Client: The target is a bacterial YCII-related domain-containing protein.

Target sequence: METTHVLYLATPPRPSFYMDATPEEYAVIEQHFAFLDGLRQQGKLVLAGPALDGAFGVAILKITDLDEARTIVATDPAVVTGLFTPSLHPLSLGPVTP

Starting minibinder sequence: SQAELVEELRRRIRRELGRSFLEIFEDFMEEHGEAFTPLERFLLFTEMWVFHSDVLRANGLKTAADLEEEARRAARRRR

The predicted pose of the binder on its target:
Amino acid sequence: METTHVLYLATPPRPSFYMDATPEEYAVIEQHFAFLDGLRQQGKLVLAGPALDGAFGVAILKITDLDEARTIVATDPAVVTGLFTPSLHPLSLGPVTP
Amino acid sequence: SQAELVEELRRRIRRELGRSFLEIFEDFMEEHGEAFTPLERFLLFTEMWVFHSDVLRANGLKTAADLEEEARRAARRRR
Repeated sequence: METTHVLYLATPPRPSFYMDATPEEYAVIEQHFAFLDGLRQQGKLVLAGPALDGAFGVAILKITDLDEARTIVATDPAVVTGLFTPSLHPLSLGPVTP
Repeated sequence: SQAELVEELRRRIRRELGRSFLEIFEDFMEEHGEAFTPLERFLLFTEMWVFHSDVLRANGLKTAADLEEEARRAARRRR
């Protein structure tokens, strides 16, 4: 089974983060959004969004090489600053039903 | 209603292309933030950030992603 995508889970610094992020943390979040938008423009981002229970943010990357994904995610400003803790998981995704 | 306020935010974003997203959003939250829970404010921030970027592209303007890429290229030249 070949890797078709990589799951990028971004764990925030605390479970309440989405409700109580500080202005400084919001500035890093904007940089993180710009990073993701750049991937979207390159055709490398399928979807992204926060888990509403605060457990993590999700990004599904259209990248088949896990080492490439690791290199890219290491440049995410949220990872560089330590705001989010990254976890990468190779996926084998197929078409979903109608 | 929240829905009407969200539409007003979209209109401001389309109208005020010379302002940064953060300026628009902070002004909007100063005026109307009490209509939203803290989680709702975060989710709206996320949704409207993407909308703002899309509006900029539709108008041929540089997005935050474009500007960040330019900054990364400049930093790499210094290595």

Consultant: Every structure and outcome here is computed rather than measured, with each effect drawn from a comparison of predicted interfaces.

Client: The first mutant is F42L+F45L, in the binder's third helix. Phe42 rests against the target's Tyr18, Tyr26 and Pro50, and Phe45 against its Tyr26, Glu30 and Phe33. Is this predicted to be the better binder?

Consultant: No, it is predicted to be far worse, and it cannot be placed reliably on the target. Leucine is still hydrophobic, but probably cannot replace a broad ring among the target's aromatics. The starting design remains the current lead.

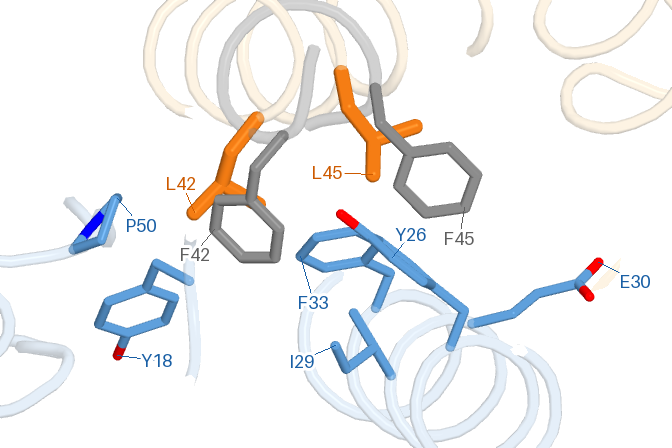
F42L+F45L beside target Tyr18, Tyr26, Phe33 and Pro50, with old side chains gray, new ones orange and target residues blue. Throughout, dashed lines are the polar contacts of just the one model drawn; only those that persist from model to model count as bonds in the text.

Client: F42L+D54G changes that same Phe42 along with binder Asp54, which forms a salt bridge with target Arg40. Does it compromise recognition?

Consultant: Yes, predicted recognition is badly compromised. Again no dependable binding arrangement emerges. Glycine cannot make the bridge and tends to loosen helices, so either swap could be responsible.

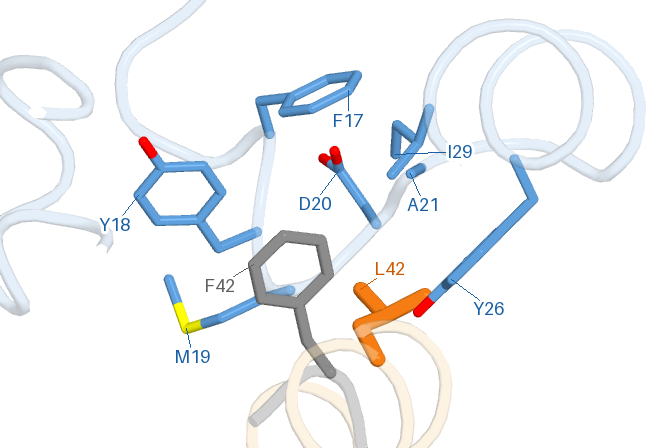
F42L laid onto the earlier design's pose, near target Phe17, Tyr18, Tyr26 and Ile29.

Client: Binder Leu39 only grazes target Tyr18, Met19 and Leu52. Can you tell me whether L39R damages the interface?

Consultant: Yes, binding is expected to suffer greatly. The arginine hydrogen-bonds to the backbone of target Leu52, while binder Phe42 trades target Pro50 for Phe17. These contacts don't readily explain so large a drop.

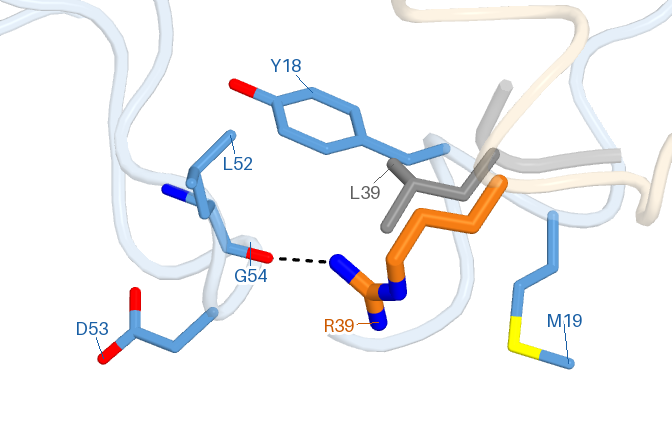
L39R with target Tyr18, Met19 and Leu52.

Client: T46V replaces binder Thr46, which leans on target Phe33. Is this mutant predicted to bind better?

Consultant: No, far worse, with no trustworthy placement on the target. Valine is about the size of threonine, so the missing hydroxyl may matter, although the contacts show no partner for it.

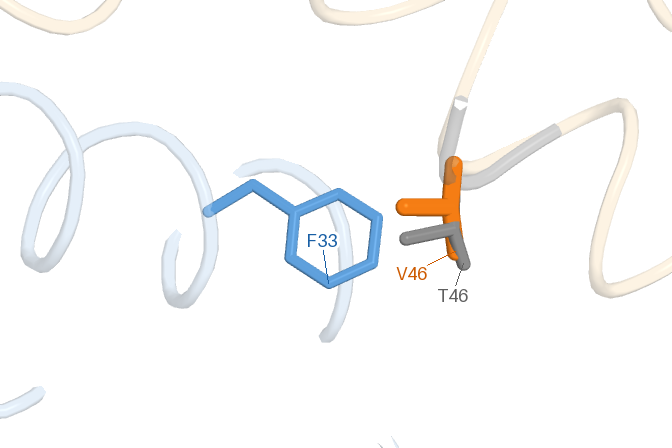
T46V beside target Phe33.

Client: In W49F+S53R, binder Trp49 starts out covering target Glu30, Phe33, Ala34 and Asp37, while Ser53 hardly reaches that aspartate. Does the pair compromise recognition?

Consultant: Yes, modelled recognition is poorer. Phe49 retains only target Glu30 and Phe33. Arg53 makes a salt bridge to target Asp37 but sits near the positive Arg40, which loses its bridge to binder Asp54. Both the smaller ring and the crowding of charges may contribute.

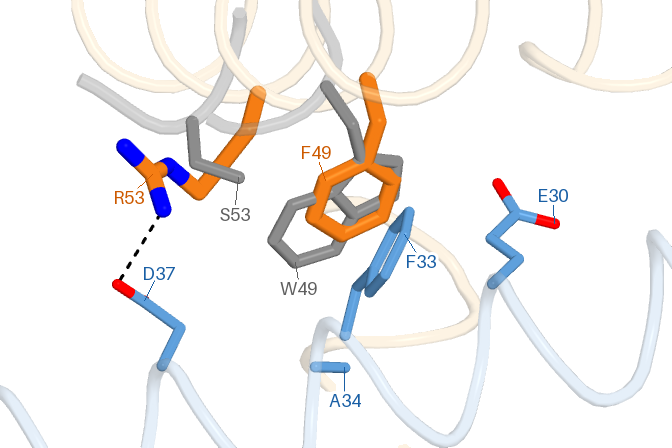
W49F+S53R with target Glu30, Phe33, Ala34 and Asp37.

Client: Binder Val50 just brushes target Arg40, and Ala64, in the binder's fourth helix, brushes target Ala34. Could you say whether V50W+A64R damages the interface?

Consultant: No, predicted binding benefits greatly, and this becomes the current lead. Trp50 lies against target Leu36, Asp37 and Arg40, while Arg64 meets target Ala34 and forms a salt bridge with Glu30. Binder Trp49 and Ser53 also gain hydrogen bonds to target Glu30 and Asp37, respectively. The larger side chains seem to cover unused surface, though this mutant cannot divide the credit.

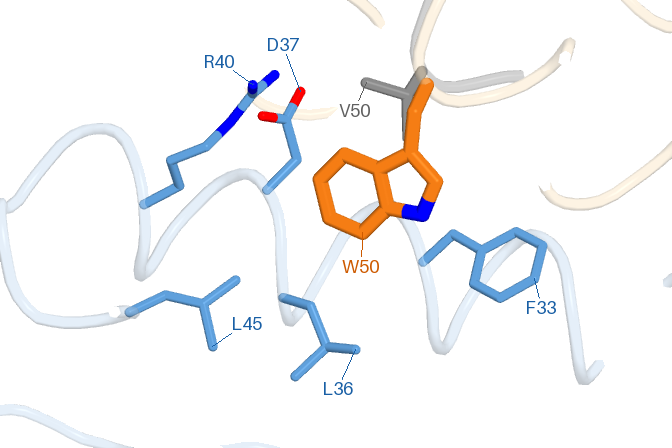
V50W among target Phe33, Leu36, Asp37, Arg40 and Leu45.

Client: L22F+R64I replaces that bridging Arg64, plus Leu22 in the binder's second helix, which skims target Glu30. Is it predicted to be the better binder?

Consultant: No, it is predicted to be comparable, so the current lead stays. Phe22 remains peripheral, and Ile64 touches target Ala34 without the salt bridge. That suggests the bridge is dispensable and points toward Trp50 for the earlier gain.

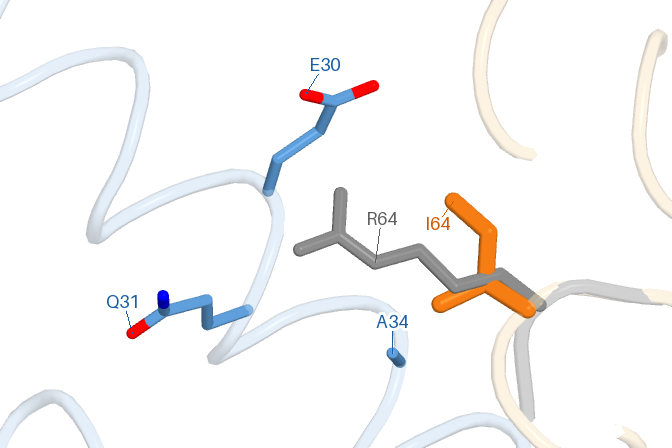
R64I near target Glu30, Gln31 and Ala34.

Client: D54E+D66E lengthens binder Asp54, the partner of target Arg40, and binder Asp66, which has no lasting target contact. Is recognition compromised?

Consultant: Yes, it is predicted to weaken. Glu54 keeps the bridge, but Glu66 comes near the target's negative Asp37. Binder Ser53 loses its hydrogen bond to that aspartate, and binder Arg57 lets go of target Gln41. Repulsion or the added length may unsettle this polar network.

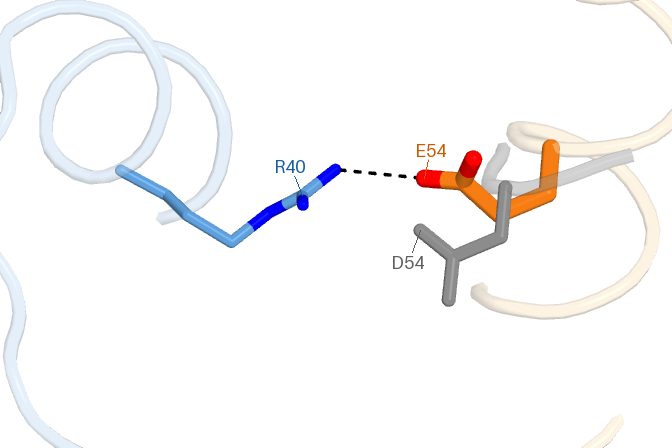
D54E beside target Arg40.

Client: In the current lead, Leu39 contacts target Tyr18 and Ser53 hydrogen-bonds to target Asp37. Would you be able to tell me whether L39I+S53D damages the interface?

Consultant: Yes, computed binding suffers heavily. Ile39 contacts target Met19 instead. Asp53 gains a salt bridge with target Arg40, but puts a negative charge beside Asp37, and binder Arg57 loses its hydrogen bond to target Gln41. Exchanging a hydrogen bond for repulsion is a plausible cause, though Ile39 may share the blame.

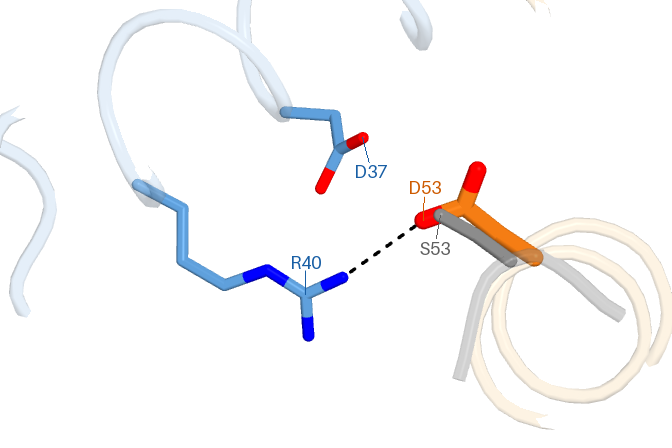
S53D with target Asp37 and Arg40.

Client: F45V+R64N alters binder Phe45, seated on target Tyr26 and Phe33, and binder Arg64, which meets target Glu30 and Ala34. Is this mutant predicted to bind better?

Consultant: No, it is predicted to be far worse. Val45 scarcely reaches those rings, and Asn64 only grazes target Glu30. Since losing Arg64 is tolerated in another mutant, the lost aromatic packing is the likelier cause.

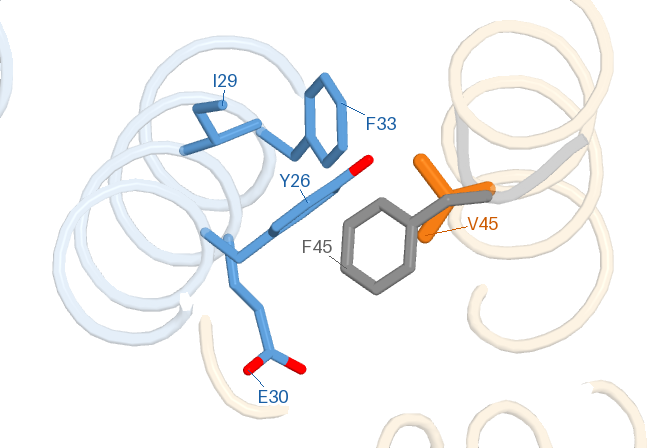
F45V facing target Tyr26, Ile29, Glu30 and Phe33.

Client: Glu68, in the binder's fourth helix, makes only glancing contact with target Ala34. Does E68Q compromise recognition?

Consultant: No, predicted recognition improves, and E68Q joins V50W+A64R in the current lead. Gln68 settles against target Ala34 and hydrogen-bonds to the backbone of Gln31 and Phe35. An amide can donate hydrogen bonds to backbone carbonyls, whereas a carboxylate cannot, which probably explains the gain.

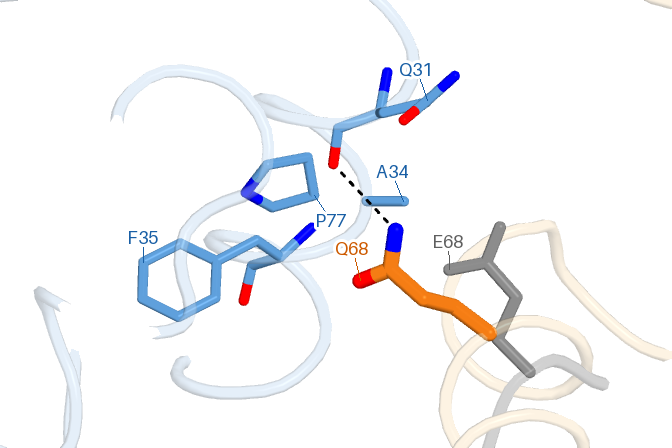
E68Q with target Gln31, Ala34, Phe35 and Pro77.

Client: Binder Leu43 sits against target Leu52, and binder Phe45 against target Tyr26, Glu30 and Phe33. Can you tell me whether L43A+F45N harms the interface?

Consultant: Yes, binding is expected to suffer. Ala43 nearly loses target Leu52, and Asn45 keeps only target Tyr26. Several hydrogen bonds elsewhere disappear too. Both swaps remove hydrophobic surface, which the new contacts made by binder Leu39 and Phe42 apparently cannot offset.

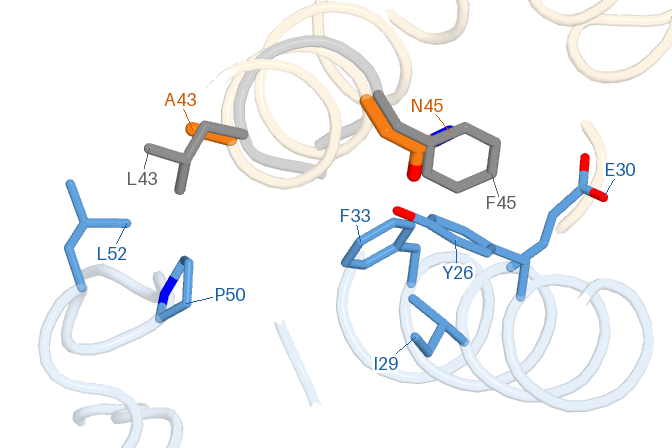
L43A+F45N with target Tyr26, Phe33, Pro50 and Leu52.

Client: Binder Arg57 forms a salt bridge with target Asp37 and a hydrogen bond with Gln41, but lies near the target's like-charged Arg40. Is R57Q predicted to be the better binder?

Consultant: No, it is predicted to be worse. Gln57 offers just a hydrogen bond to target Asp37, and contacts along the fourth helix shift, with binder Arg64 losing its bridge. Arginine's reach and charge seem to outweigh any repulsion here.

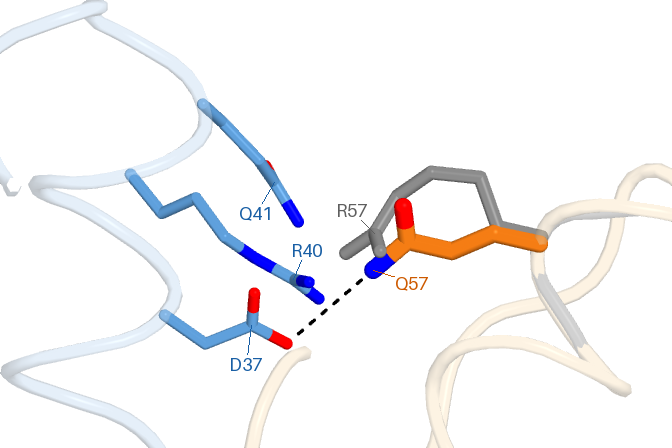
R57Q near target Asp37, Arg40 and Gln41.

Client: R41I+D54N changes binder Arg41, which lightly touches target Tyr26, and binder Asp54, bridged to target Arg40. Does it compromise recognition?

Consultant: Yes, modelled recognition declines. Ile41 stays marginal, Asn54 reduces the salt bridge to a hydrogen bond, and binder Gln68 loses its bond to the backbone of target Phe35. The missing negative charge is the likelier cause, though it is not isolated.

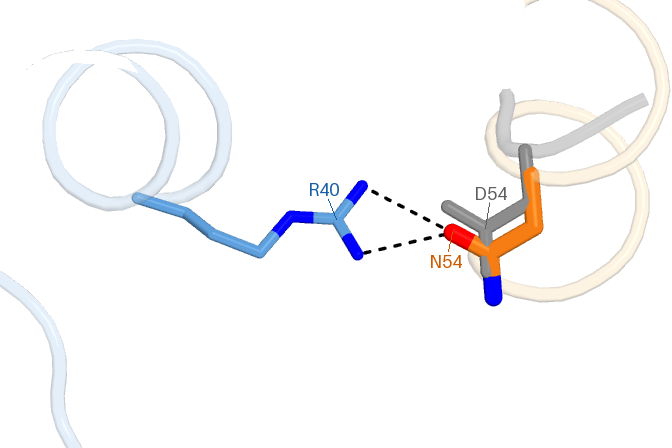
D54N beside target Arg40.

Client: Binder Leu39 now skims target Tyr18 and Met19, while binder Arg64 bridges to target Glu30 and contacts Ala34. Could you say whether L39R+R64A damages the interface?

Consultant: No, binding is predicted to benefit, and both swaps enter the current lead. Arg39 hydrogen-bonds to the backbone of target Leu52, and Ala64 gives up the bridge. As with L39R alone, binder Phe42 trades target Pro50 for Phe17, but this time binder Leu43 picks up target Tyr18 and Pro50. That compensation may explain why a swap so harmful in the starting design fits here, although its effect cannot be separated from R64A.

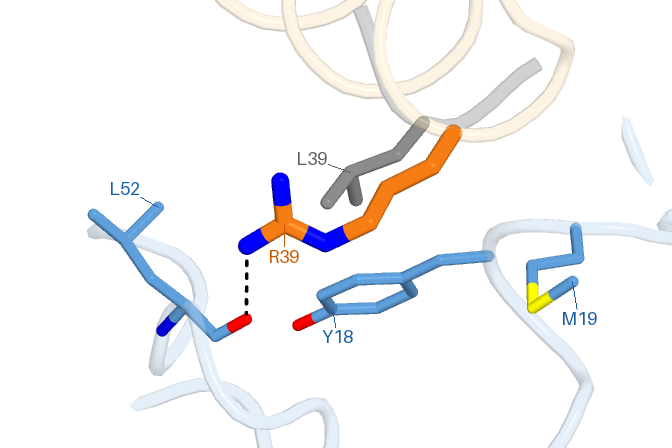
L39R beside target Tyr18, Met19 and Leu52.

Client: W50M+D54Q replaces binder Trp50, spread over target Leu36, Asp37 and Arg40, and binder Asp54, paired with that arginine. Is it predicted to bind better?

Consultant: No, it is predicted to be far worse. Met50 only brushes target Arg40, and Gln54 finds no stable partner. Losing the broad ring and the salt bridge together probably leaves little grip on this patch.

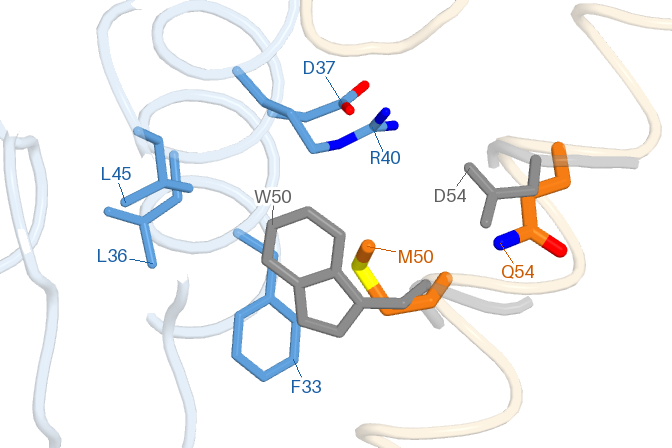
W50M+D54Q with target Leu36, Asp37 and Arg40.

Client: Binder Phe42 nestles among target Phe17, Tyr18, Tyr26 and Ile29, and binder Gln68 bonds to the target backbone at Gln31 and Phe35. Does F42R+Q68F compromise recognition?

Consultant: Yes, predicted recognition falls sharply. Arg42 loses target Phe17 and brings a charge among the remaining, largely hydrophobic neighbours. Phe68 touches target Phe35 and Pro77, but its ring cannot make those hydrogen bonds. Either change could be costly.

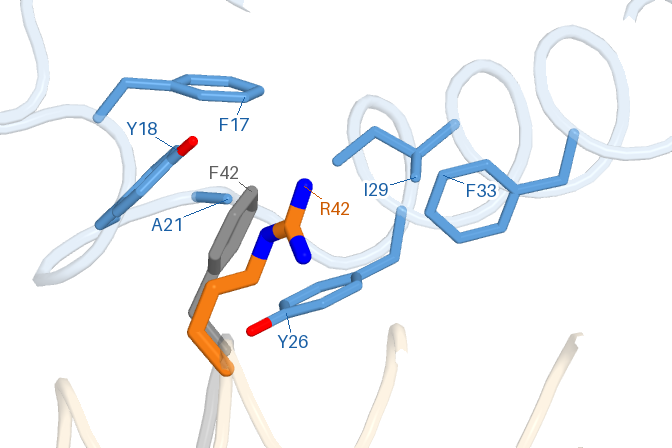
F42R among target Phe17, Tyr18, Tyr26 and Ile29.

Client: F42Y+A65E changes the same Phe42 and binder Ala65, which lies against target Ala34 and Asp37. Would you be able to tell me whether it damages the interface?

Consultant: Yes, binding is expected to suffer severely. Tyr42 keeps the aromatic neighbours but loses target Ile29. Glu65 approaches the target's negative Glu30, and binder Gln68 loses its hold on target Gln31 and Ala34. A hydroxyl in a greasy site, a bulky acid in a tight one, or both may be responsible.

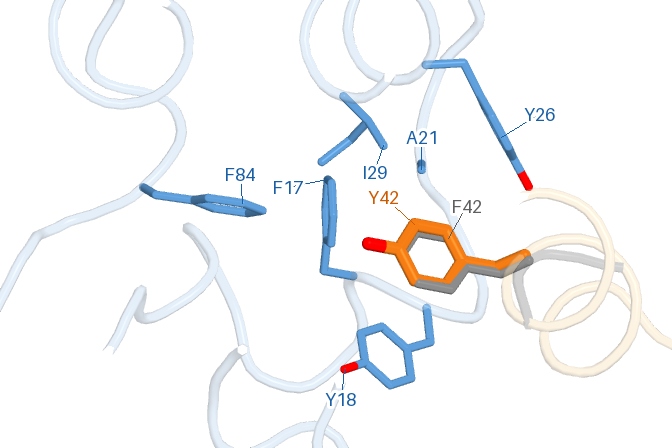
F42Y among target Phe17, Tyr18, Tyr26 and Ile29.

Client: Which design is best overall?

Consultant: The current lead, which differs from the start by L39R+V50W+E68Q, with position 64 back at alanine. It is predicted to bind far better than the starting design, and its interface is modelled with confidence.

Final sequence: SQAELVEELRRRIRRELGRSFLEIFEDFMEEHGEAFTPRERFLLFTEMWWFHSDVLRANGLKTAADLQEEARRAARRRR

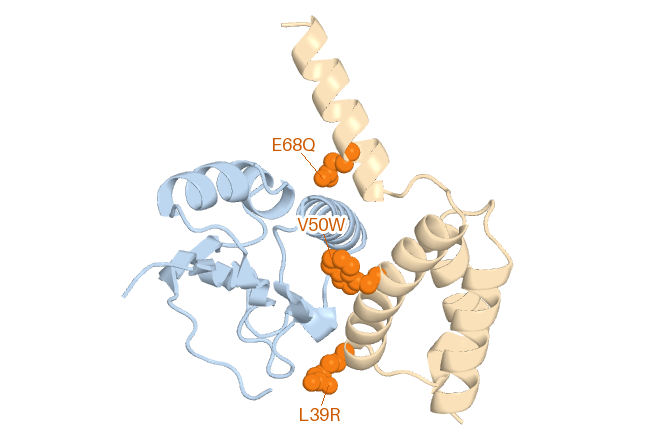
The whole final complex, with the target pale blue, the binder pale orange and the side chains that differ from the start as orange spheres.

Client: So what does this target want from a binder?

Consultant: The predictions favor a helix with a broad aromatic face. Binder Phe42 fits among target Phe17, Tyr18, Tyr26 and Ile29, binder Phe45 and Trp49 gather around target Phe33, and binder Trp50 covers target Leu36, Asp37 and Arg40. The binder's Leu43 and Thr46 fill in between, and even valine is a poor substitute for that threonine.

Beside this face, they favor closely matched polar groups: binder Ser53 for target Asp37, binder Asp54 for target Arg40, binder Arg57 for target Asp37 and Gln41, and the amide of binder Gln68 for the target's backbone. Binder Arg39 suits only some backgrounds, and position 64 needs no salt bridge.

Many swaps come in pairs, so individual blame is uncertain. Still, the predictions argue against shrinking the binder's aromatics, making position 42 polar, neutralizing Asp54, or putting acids at binder positions 53, 65 or 66, near the target's Glu30 and Asp37.